Sequence variants of a minibinder against a DUF2849 domain-containing protein

The surface that this binder covered on its target, a DUF2849 domain-containing protein from Hyphomicrobiales, was built from loops, strands and parts of helices, with hydrophobic side chains lying among charged ones. The binder was an 88-residue minibinder that faced it mainly with β-strands. All structures and outcomes here were predicted by computation, and none was tested experimentally.

Target sequence: MFKAATSGPAKVVTANRLDNGLVVFLDPQGGWTLDIAEARILDDDEIDAALAYGKEQDDARIIVDSYAIDVQVTDGLAVPVRLREKIRAERGPTIVYGEAERTKLTAAAD

Starting binder sequence: GEDMEIITDNGIKVRVIPMPGGVRIFVRVTDKNGYIVVNIPIFAKRKYAREVARELRKFAKKVKKLDEEVDINAMYKVIDEIEKVLKQ

Folding the sequences together gives this model.
Amino acid sequence: MFKAATSGPAKVVTANRLDNGLVVFLDPQGGWTLDIAEARILDDDEIDAALAYGKEQDDARIIVDSYAIDVQVTDGLAVPVRLREKIRAERGPTIVYGEAERTKLTAAAD
Amino acid sequence: GEDMEIITDNGIKVRVIPMPGGVRIFVRVTDKNGYIVVNIPIFAKRKYAREVARELRKFAKKVKKLDEEVDINAMYKVIDEIEKVLKQ
């Protein structure tokens, strides 16, 4: 069935991995990758199922707070449309402050 | 322990998730269009509950500056609850 008439930009699903806090992206094998270049690229027909899977993965305590972001596909590569999400994907985890705060909080155990 | 969640009407979400050795905290701020503009993961050991609460209050003030509709008093109440849970 064809639904192209309402298609916006392609999408990927992103989240934070629970065990380390890092920014991750849903991959085609149902895992979570640090590299958006490996992310599963989704259309309107696929996004609801992927978000439901993300919620199941959240409930299973693998990731936290999955959501869809808009990407533009250029030369086969997904590039986030919004600057904030592009920075998030390119710089790795937004936990640079959280890593510093986490390290401070855990290191002060002494 | 039990996961804890704070959701405000103006797009602040905090999740607190007990983990082996401590607590993982995820702070997200969403703008009025639903886009994530802040996403901060924190890990803390329970014995640093006071320090964690202090840092969360500093963060809440920064968030308030980004979005004046944020109910900072509601955030402070939940931060107090987080501190109590961490001390247990």

Each variant was made from the best design so far, called the reference, and compared with it. All mutations were in the binder.

1. Glu55Ala shortened a glutamate in the first helix that only grazed target Glu101. In terms of predicted binding, it left the binder on par with the reference. The binder shifted on the target, and Ala55 found no lasting partner. The glutamate presumably contributed little in this design, and the mutation was not kept.

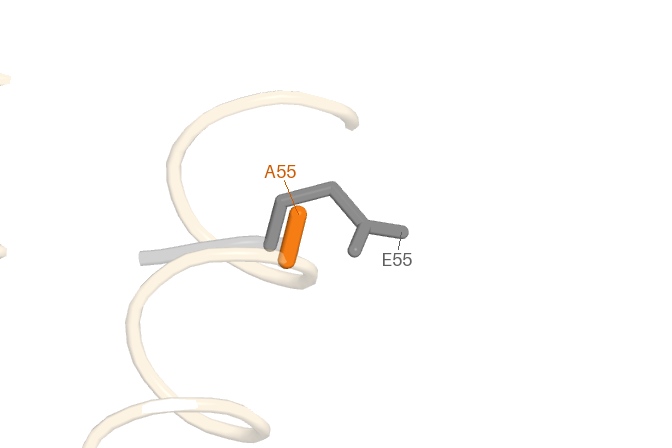
Glu55Ala, with the old binder laid onto the new pose, the old side chain gray and the new one orange; target residues, blue in other close-ups, are too distant to appear. Each close-up shows one of several predicted models, with close polar atoms joined by dashes; the description keeps to bonds found in a majority of the models.

2. Asn39Thr changed a fourth-strand residue that lightly touched target Asn16, Arg88 and Thr94. As modelled, it was a non-event for binding. Thr39 made similarly faint contacts. In a shifted pose, binder Pro41 gained a backbone hydrogen bond to target Ile95 while binder Val37 lost one to target Arg84, so gains and losses may have cancelled. The reference stood.

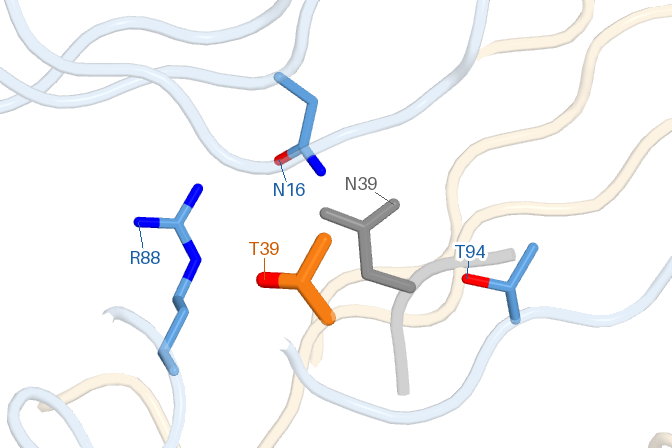
Asn39Thr, with target Asn16, Arg88 and Thr94.

3. Arg24Lys replaced a third-strand arginine that hydrogen-bonded to the backbone of target Leu18 and Asp19 and lay against Leu18 and Asn20. Predicted binding dropped. Lysine kept the hydrogen bonds but lost the packing, and as the pose moved, binder Met19 left target Leu18. Positive charge alone seemed insufficient: the flat guanidinium group of arginine probably fitted this loop better.

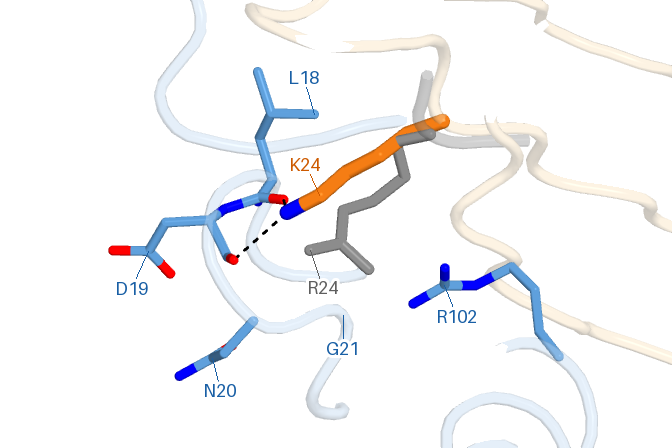
Arg24Lys, with target Leu18, Asp19, Asn20 and Gly21.

4. Ile17Glu put an acid in the second strand, where isoleucine had rested on target Leu18 and Val64. The computed affinity came out far behind that of the reference. The variant could not be placed reliably on the target, so its contacts were unknown. A likely cause was the cost of stripping water from a carboxylate beside two hydrophobic side chains.

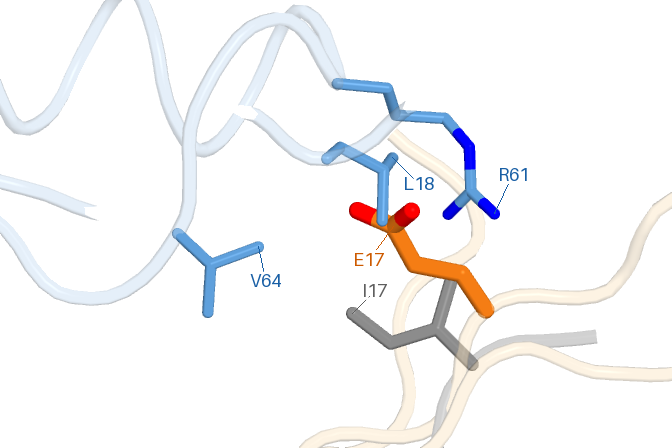
Ile17Glu, laid onto the earlier design's pose, with target Leu18, Arg61 and Val64.

5. Asp3Glu + Pro41Phe + Ala44Val altered a loop aspartate salt-bridged to target Arg61, a fourth-strand proline lying on target Gly21, and an alanine in the same strand that brushed target Leu105. Following these mutations, the complex was predicted to be less stable. No dependable pose emerged, and this variant alone could not assign the loss to any one of the three.

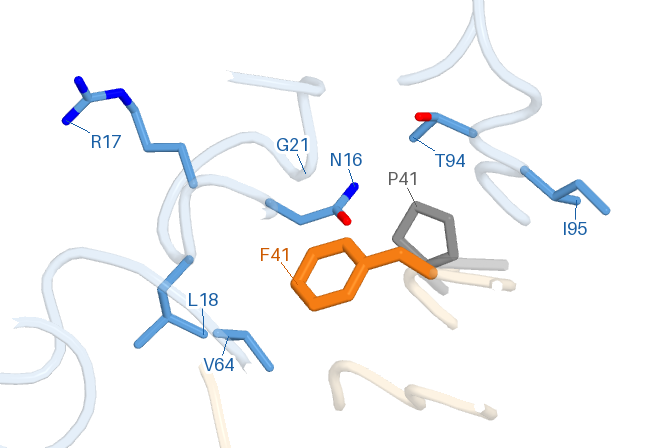
Pro41Phe from the triple variant, with target Asn16, Leu18, Gly21, Val64 and Thr94.

6. Glu51His changed a first-helix residue with no persistent target contact. With histidine introduced, the modelled complex was about as tight as before. His51 leaned on target Tyr97, while binder Lys13 stopped packing against target Asp65. The new ring contact apparently brought no net benefit, and the starting design remained the reference.

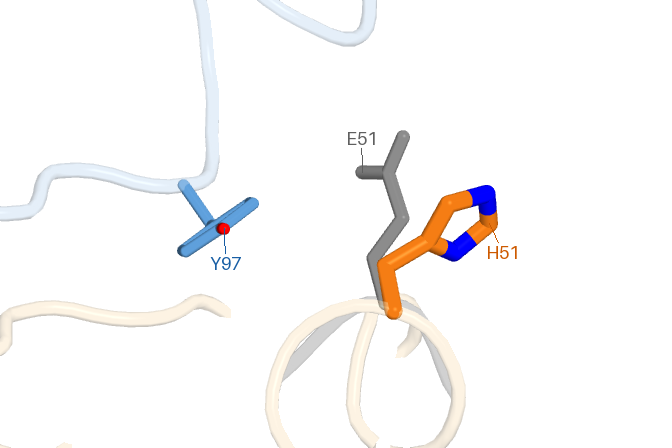
Glu51His, with target Tyr97 and the old binder laid onto the new pose.

7. Val85Tyr enlarged a second-helix residue that had no regular contact with the target. In predicted binding, it made the binder superior to the reference. Tyr85 found no steady partner either, although the pose shifted and binder Val37 settled against target Arg84. The contacts did not clearly explain the gain, which may have been indirect. This variant became the reference.

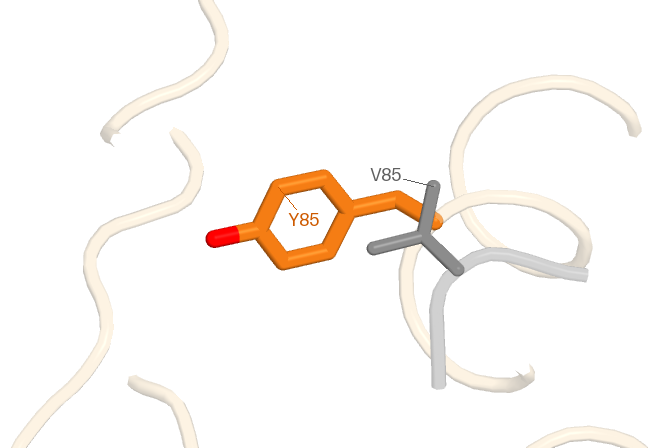
Val85Tyr, with the old binder laid onto the new pose and no target residue near enough to draw.

8. Lys45Glu reversed the charge of a loop residue that skimmed target Tyr97. By the prediction, it was neither a gain nor a loss for binding. Glu45 formed a backbone hydrogen bond with target Tyr97 and touched Gly98, and binder Arg24 gained a salt bridge to target Glu101. Binder Val37 lost its packing on target Arg84, perhaps offsetting these additions. The reference was unchanged.

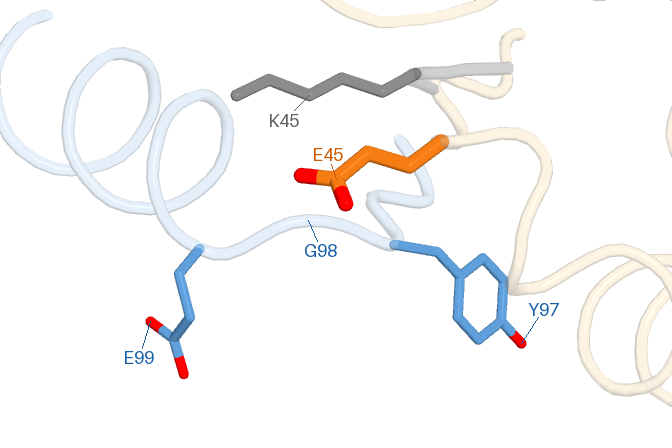
Lys45Glu, with target Tyr97, Gly98 and Glu99.

9. Pro41Phe, now alone, replaced a proline that sat against target Gly21 and Thr94. Computed binding fell. The ring reached target Asn16, Leu18, Gly21 and Val64, but the pose shifted, binder Phe26 left target Leu18, and binder Arg15 lost its salt bridge to target Asp65. The bulky side chain probably crowded a patch that was already occupied, so touching more residues did not help.

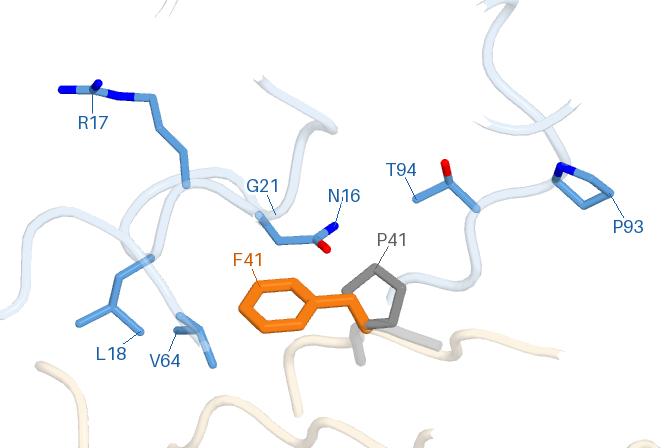
Pro41Phe, with target Asn16, Leu18, Gly21, Val64 and Thr94.

10. Ile36Val + Asn39Asp + Lys45Glu changed a loop isoleucine resting on target Tyr67, an asparagine that hydrogen-bonded to that tyrosine and lay against target Arg88, and the lysine near target Tyr97. The predicted affinity came out ahead, and all three were carried forward. Val36 still touched target Tyr67, Asp39 formed a salt bridge with target Arg88, and Glu45 again paired with the backbone of target Tyr97. Since Lys45Glu alone had been neutral, the bridge to Arg88 was a plausible contributor, but no variant isolated it.

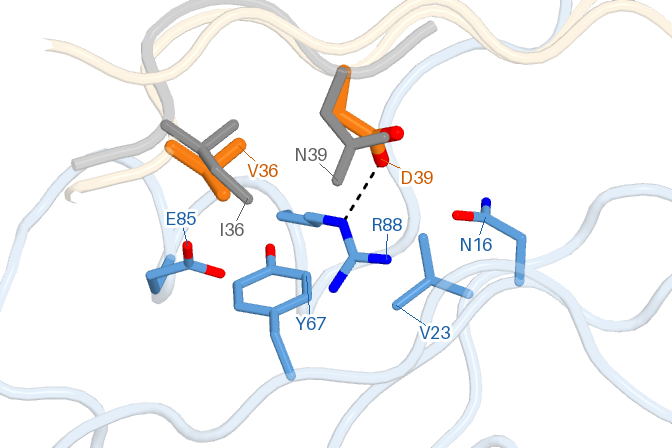
Asn39Asp and Ile36Val, with target Asn16, Tyr67, Glu85 and Arg88.

11. Tyr35Asn removed an aromatic ring from a loop position lying against target Arg82. Following the mutation, the modelled complex was about equally stable. Asn35 maintained the contact, suggesting that it did not require a ring. The reference kept its tyrosine.

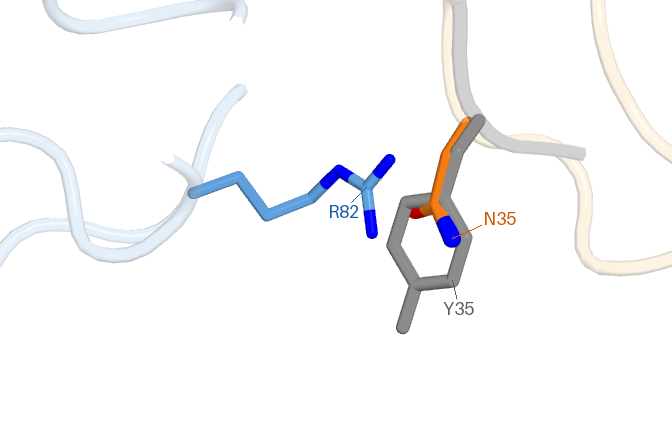
Tyr35Asn, with target Arg82.

12. Ile40Arg placed a long, charged side chain at a fourth-strand position that only just reached target Ile95. With it, the complex was predicted to be essentially no different in strength. Arg40 and binder Glu55 both packed against target Ile95, while binder Arg28 lost a hydrogen bond to target Asn16. The exchange seemed roughly even, and the mutation was not adopted.

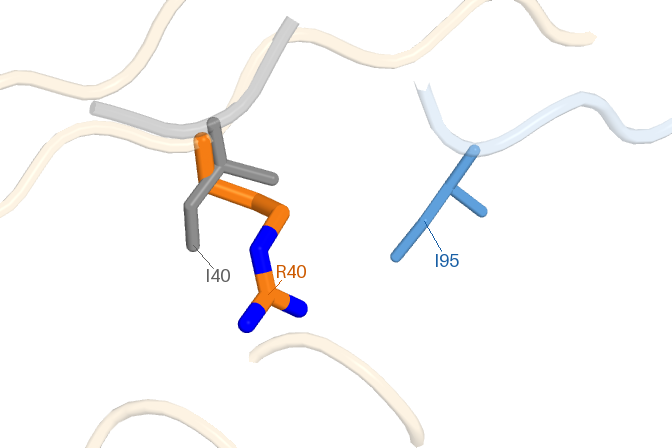
Ile40Arg, with target Ile95.

13. Ile17Glu was made again, in a reference where the isoleucine rested on target Leu18 alone. In predicted binding, it left the binder far inferior to the reference. This time a pose was obtained, with Glu17 touching target Leu18 and forming a salt bridge to Arg61, while binder Ile42 lost contact with target Tyr97. The ion pair presumably could not repay the cost of holding a charge against a hydrophobic surface.

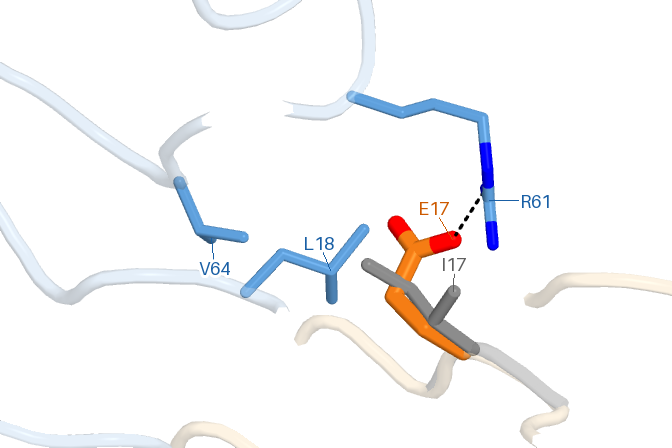
Ile17Glu, with target Leu18, Arg61 and Val64.

14. Phe26Pro replaced a third-strand ring that covered target Asn16, Leu18, Gly21 and Val64. As modelled, it was a large loss for binding. Pro26 reached only target Val64, and the nearby binder residues Arg15 and Arg24 also lost contacts. Removing the ring probably left a gap, and proline, which lacks a backbone amide hydrogen, may have disturbed the sheet as well.

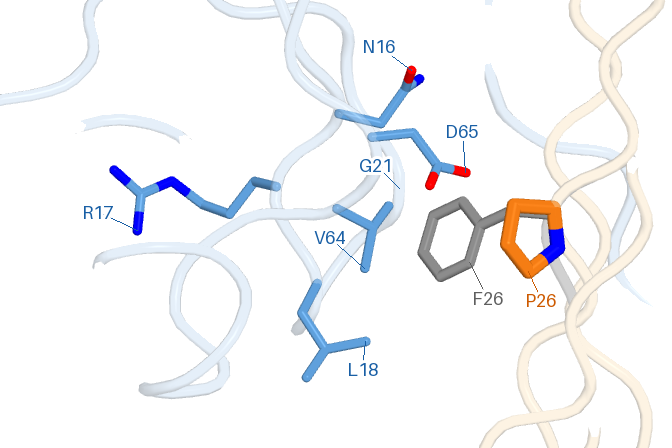
Phe26Pro, with target Asn16, Leu18, Gly21 and Val64.

15. Pro41Asn exchanged the proline, which now lay on target Thr94 and shared a backbone hydrogen bond with target Ile95. Predicted binding stayed level. Asn41 kept both contacts and added hydrogen bonds to target Thr94 and the backbone of Gly21 and Pro93. It seemed small enough to fit where phenylalanine had not, but its new bonds may merely have replaced bonds to water. Proline was retained.

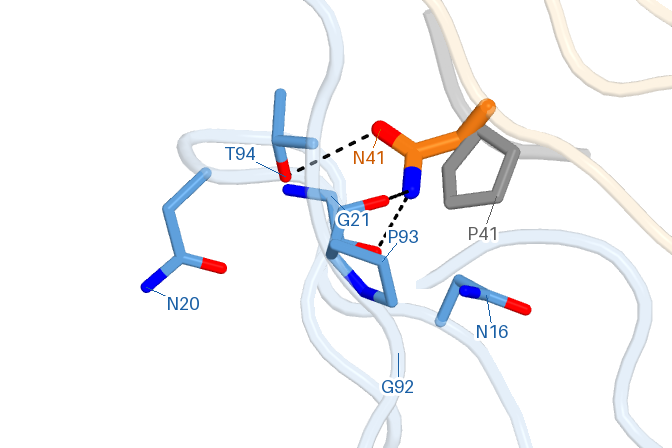
Pro41Asn, with target Gly21, Pro93 and Thr94.

16. Phe26Ser + Ile42Val + Val52Ile changed the ring over target Asn16, Leu18, Gly21 and Val64, a fourth-strand isoleucine on target Ile95 and Tyr97, and a first-helix valine also on Tyr97. The computed affinity fell far behind that of the reference, and no trustworthy pose was found. Loss of the ring was a reasonable suspect, given Phe26Pro, but the other two mutations could not be cleared.

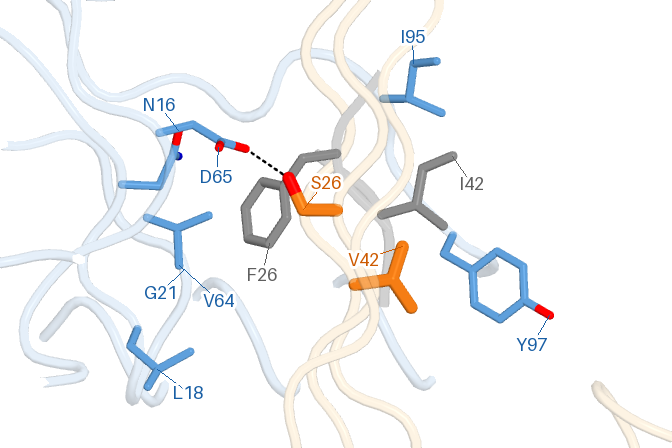
Phe26Ser and Ile42Val, with target Asn16, Leu18, Gly21, Val64, Ile95 and Tyr97.

17. Ala44Tyr enlarged a fourth-strand alanine that by now nestled against target Tyr97. Following the mutation, the predicted complex was far less stable. Tyr44 hardly reached that residue, binder Pro41 lost its backbone bond to target Ile95, and binder Arg24 lost its hydrogen bond to target Asn20 and its salt bridge to Glu101. The ring was probably too large to let the strand lie close to the target.

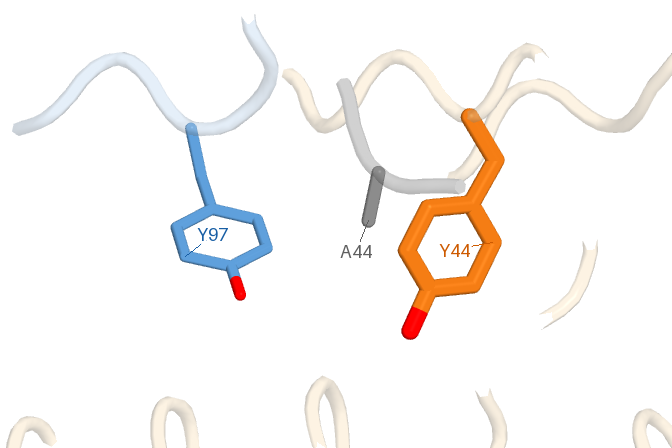
Ala44Tyr, with target Tyr97.

18. Val38Asp put an acid at a fourth-strand position in slight contact with target Arg84. When it was introduced, the modelled complex was tighter. Asp38 formed a salt bridge with target Arg91, and binder Glu55 came to lie on target Ile95 and hydrogen-bond to Tyr97. A carboxylate likely suited this arginine-rich region better than valine did, and the mutation was kept.

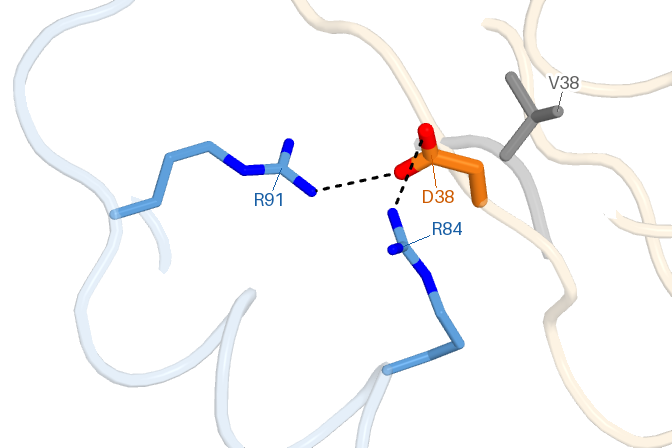
Val38Asp, with target Arg84 and Arg91.

The best design overall was variant 18, which carried Ile36Val + Val38Asp + Asn39Asp + Lys45Glu + Val85Tyr. It was predicted to bind far better than the starting design, and its interface was modelled with confidence.

Final binder sequence: GEDMEIITDNGIKVRVIPMPGGVRIFVRVTDKNGYVVDDIPIFAERKYAREVARELRKFAKKVKKLDEEVDINAMYKVIDEIEKYLKQ

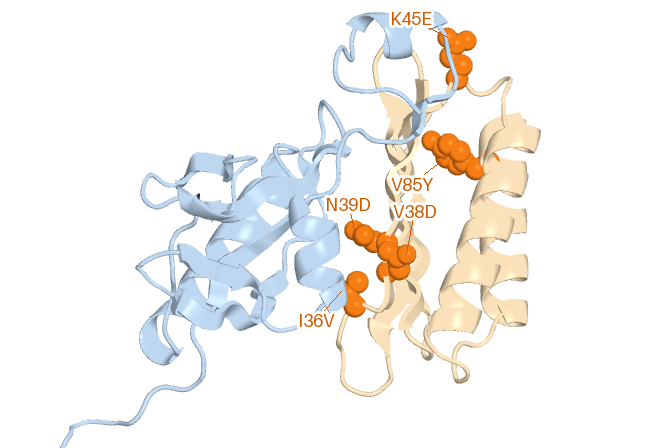
The whole final complex, with the target pale blue, the binder pale orange and the side chains that differ from the start as orange spheres.

Taken together, the predictions favored a binder that served three parts of the target. The first was the patch around target Leu18, Gly21 and Val64, which called for a hydrophobic side chain at binder position 17 and, apparently, a large ring at 26. Arginine was preferred to lysine at 24, where it gripped the backbone of the target's loop. At the rim, binder Asp3, Lys13 and Arg15 formed salt bridges with the target's charged residues Arg61, Asp65 and Asp58, although their individual worth was not tested.

The second was the basic region around target Arg88 and Arg91, where the predictions favored short acidic side chains at binder positions 38 and 39. The evidence was direct for Asp38, whereas Asp39 arrived with other mutations.

The third was the target stretch from Thr94 to Gly98. Binder Pro41, Phe43 and Glu45 paired with its backbone, while binder Ile42, Ala44 and the first helix gathered around target Tyr97. Compact side chains were favored at binder positions 41 and 44, and positions 35, 40 and 51 tolerated the replacements tried. By these predictions, the things to avoid in the binder were an acid at 17, lysine at 24, loss of the ring at 26, and bulky aromatic side chains at 41 or 44.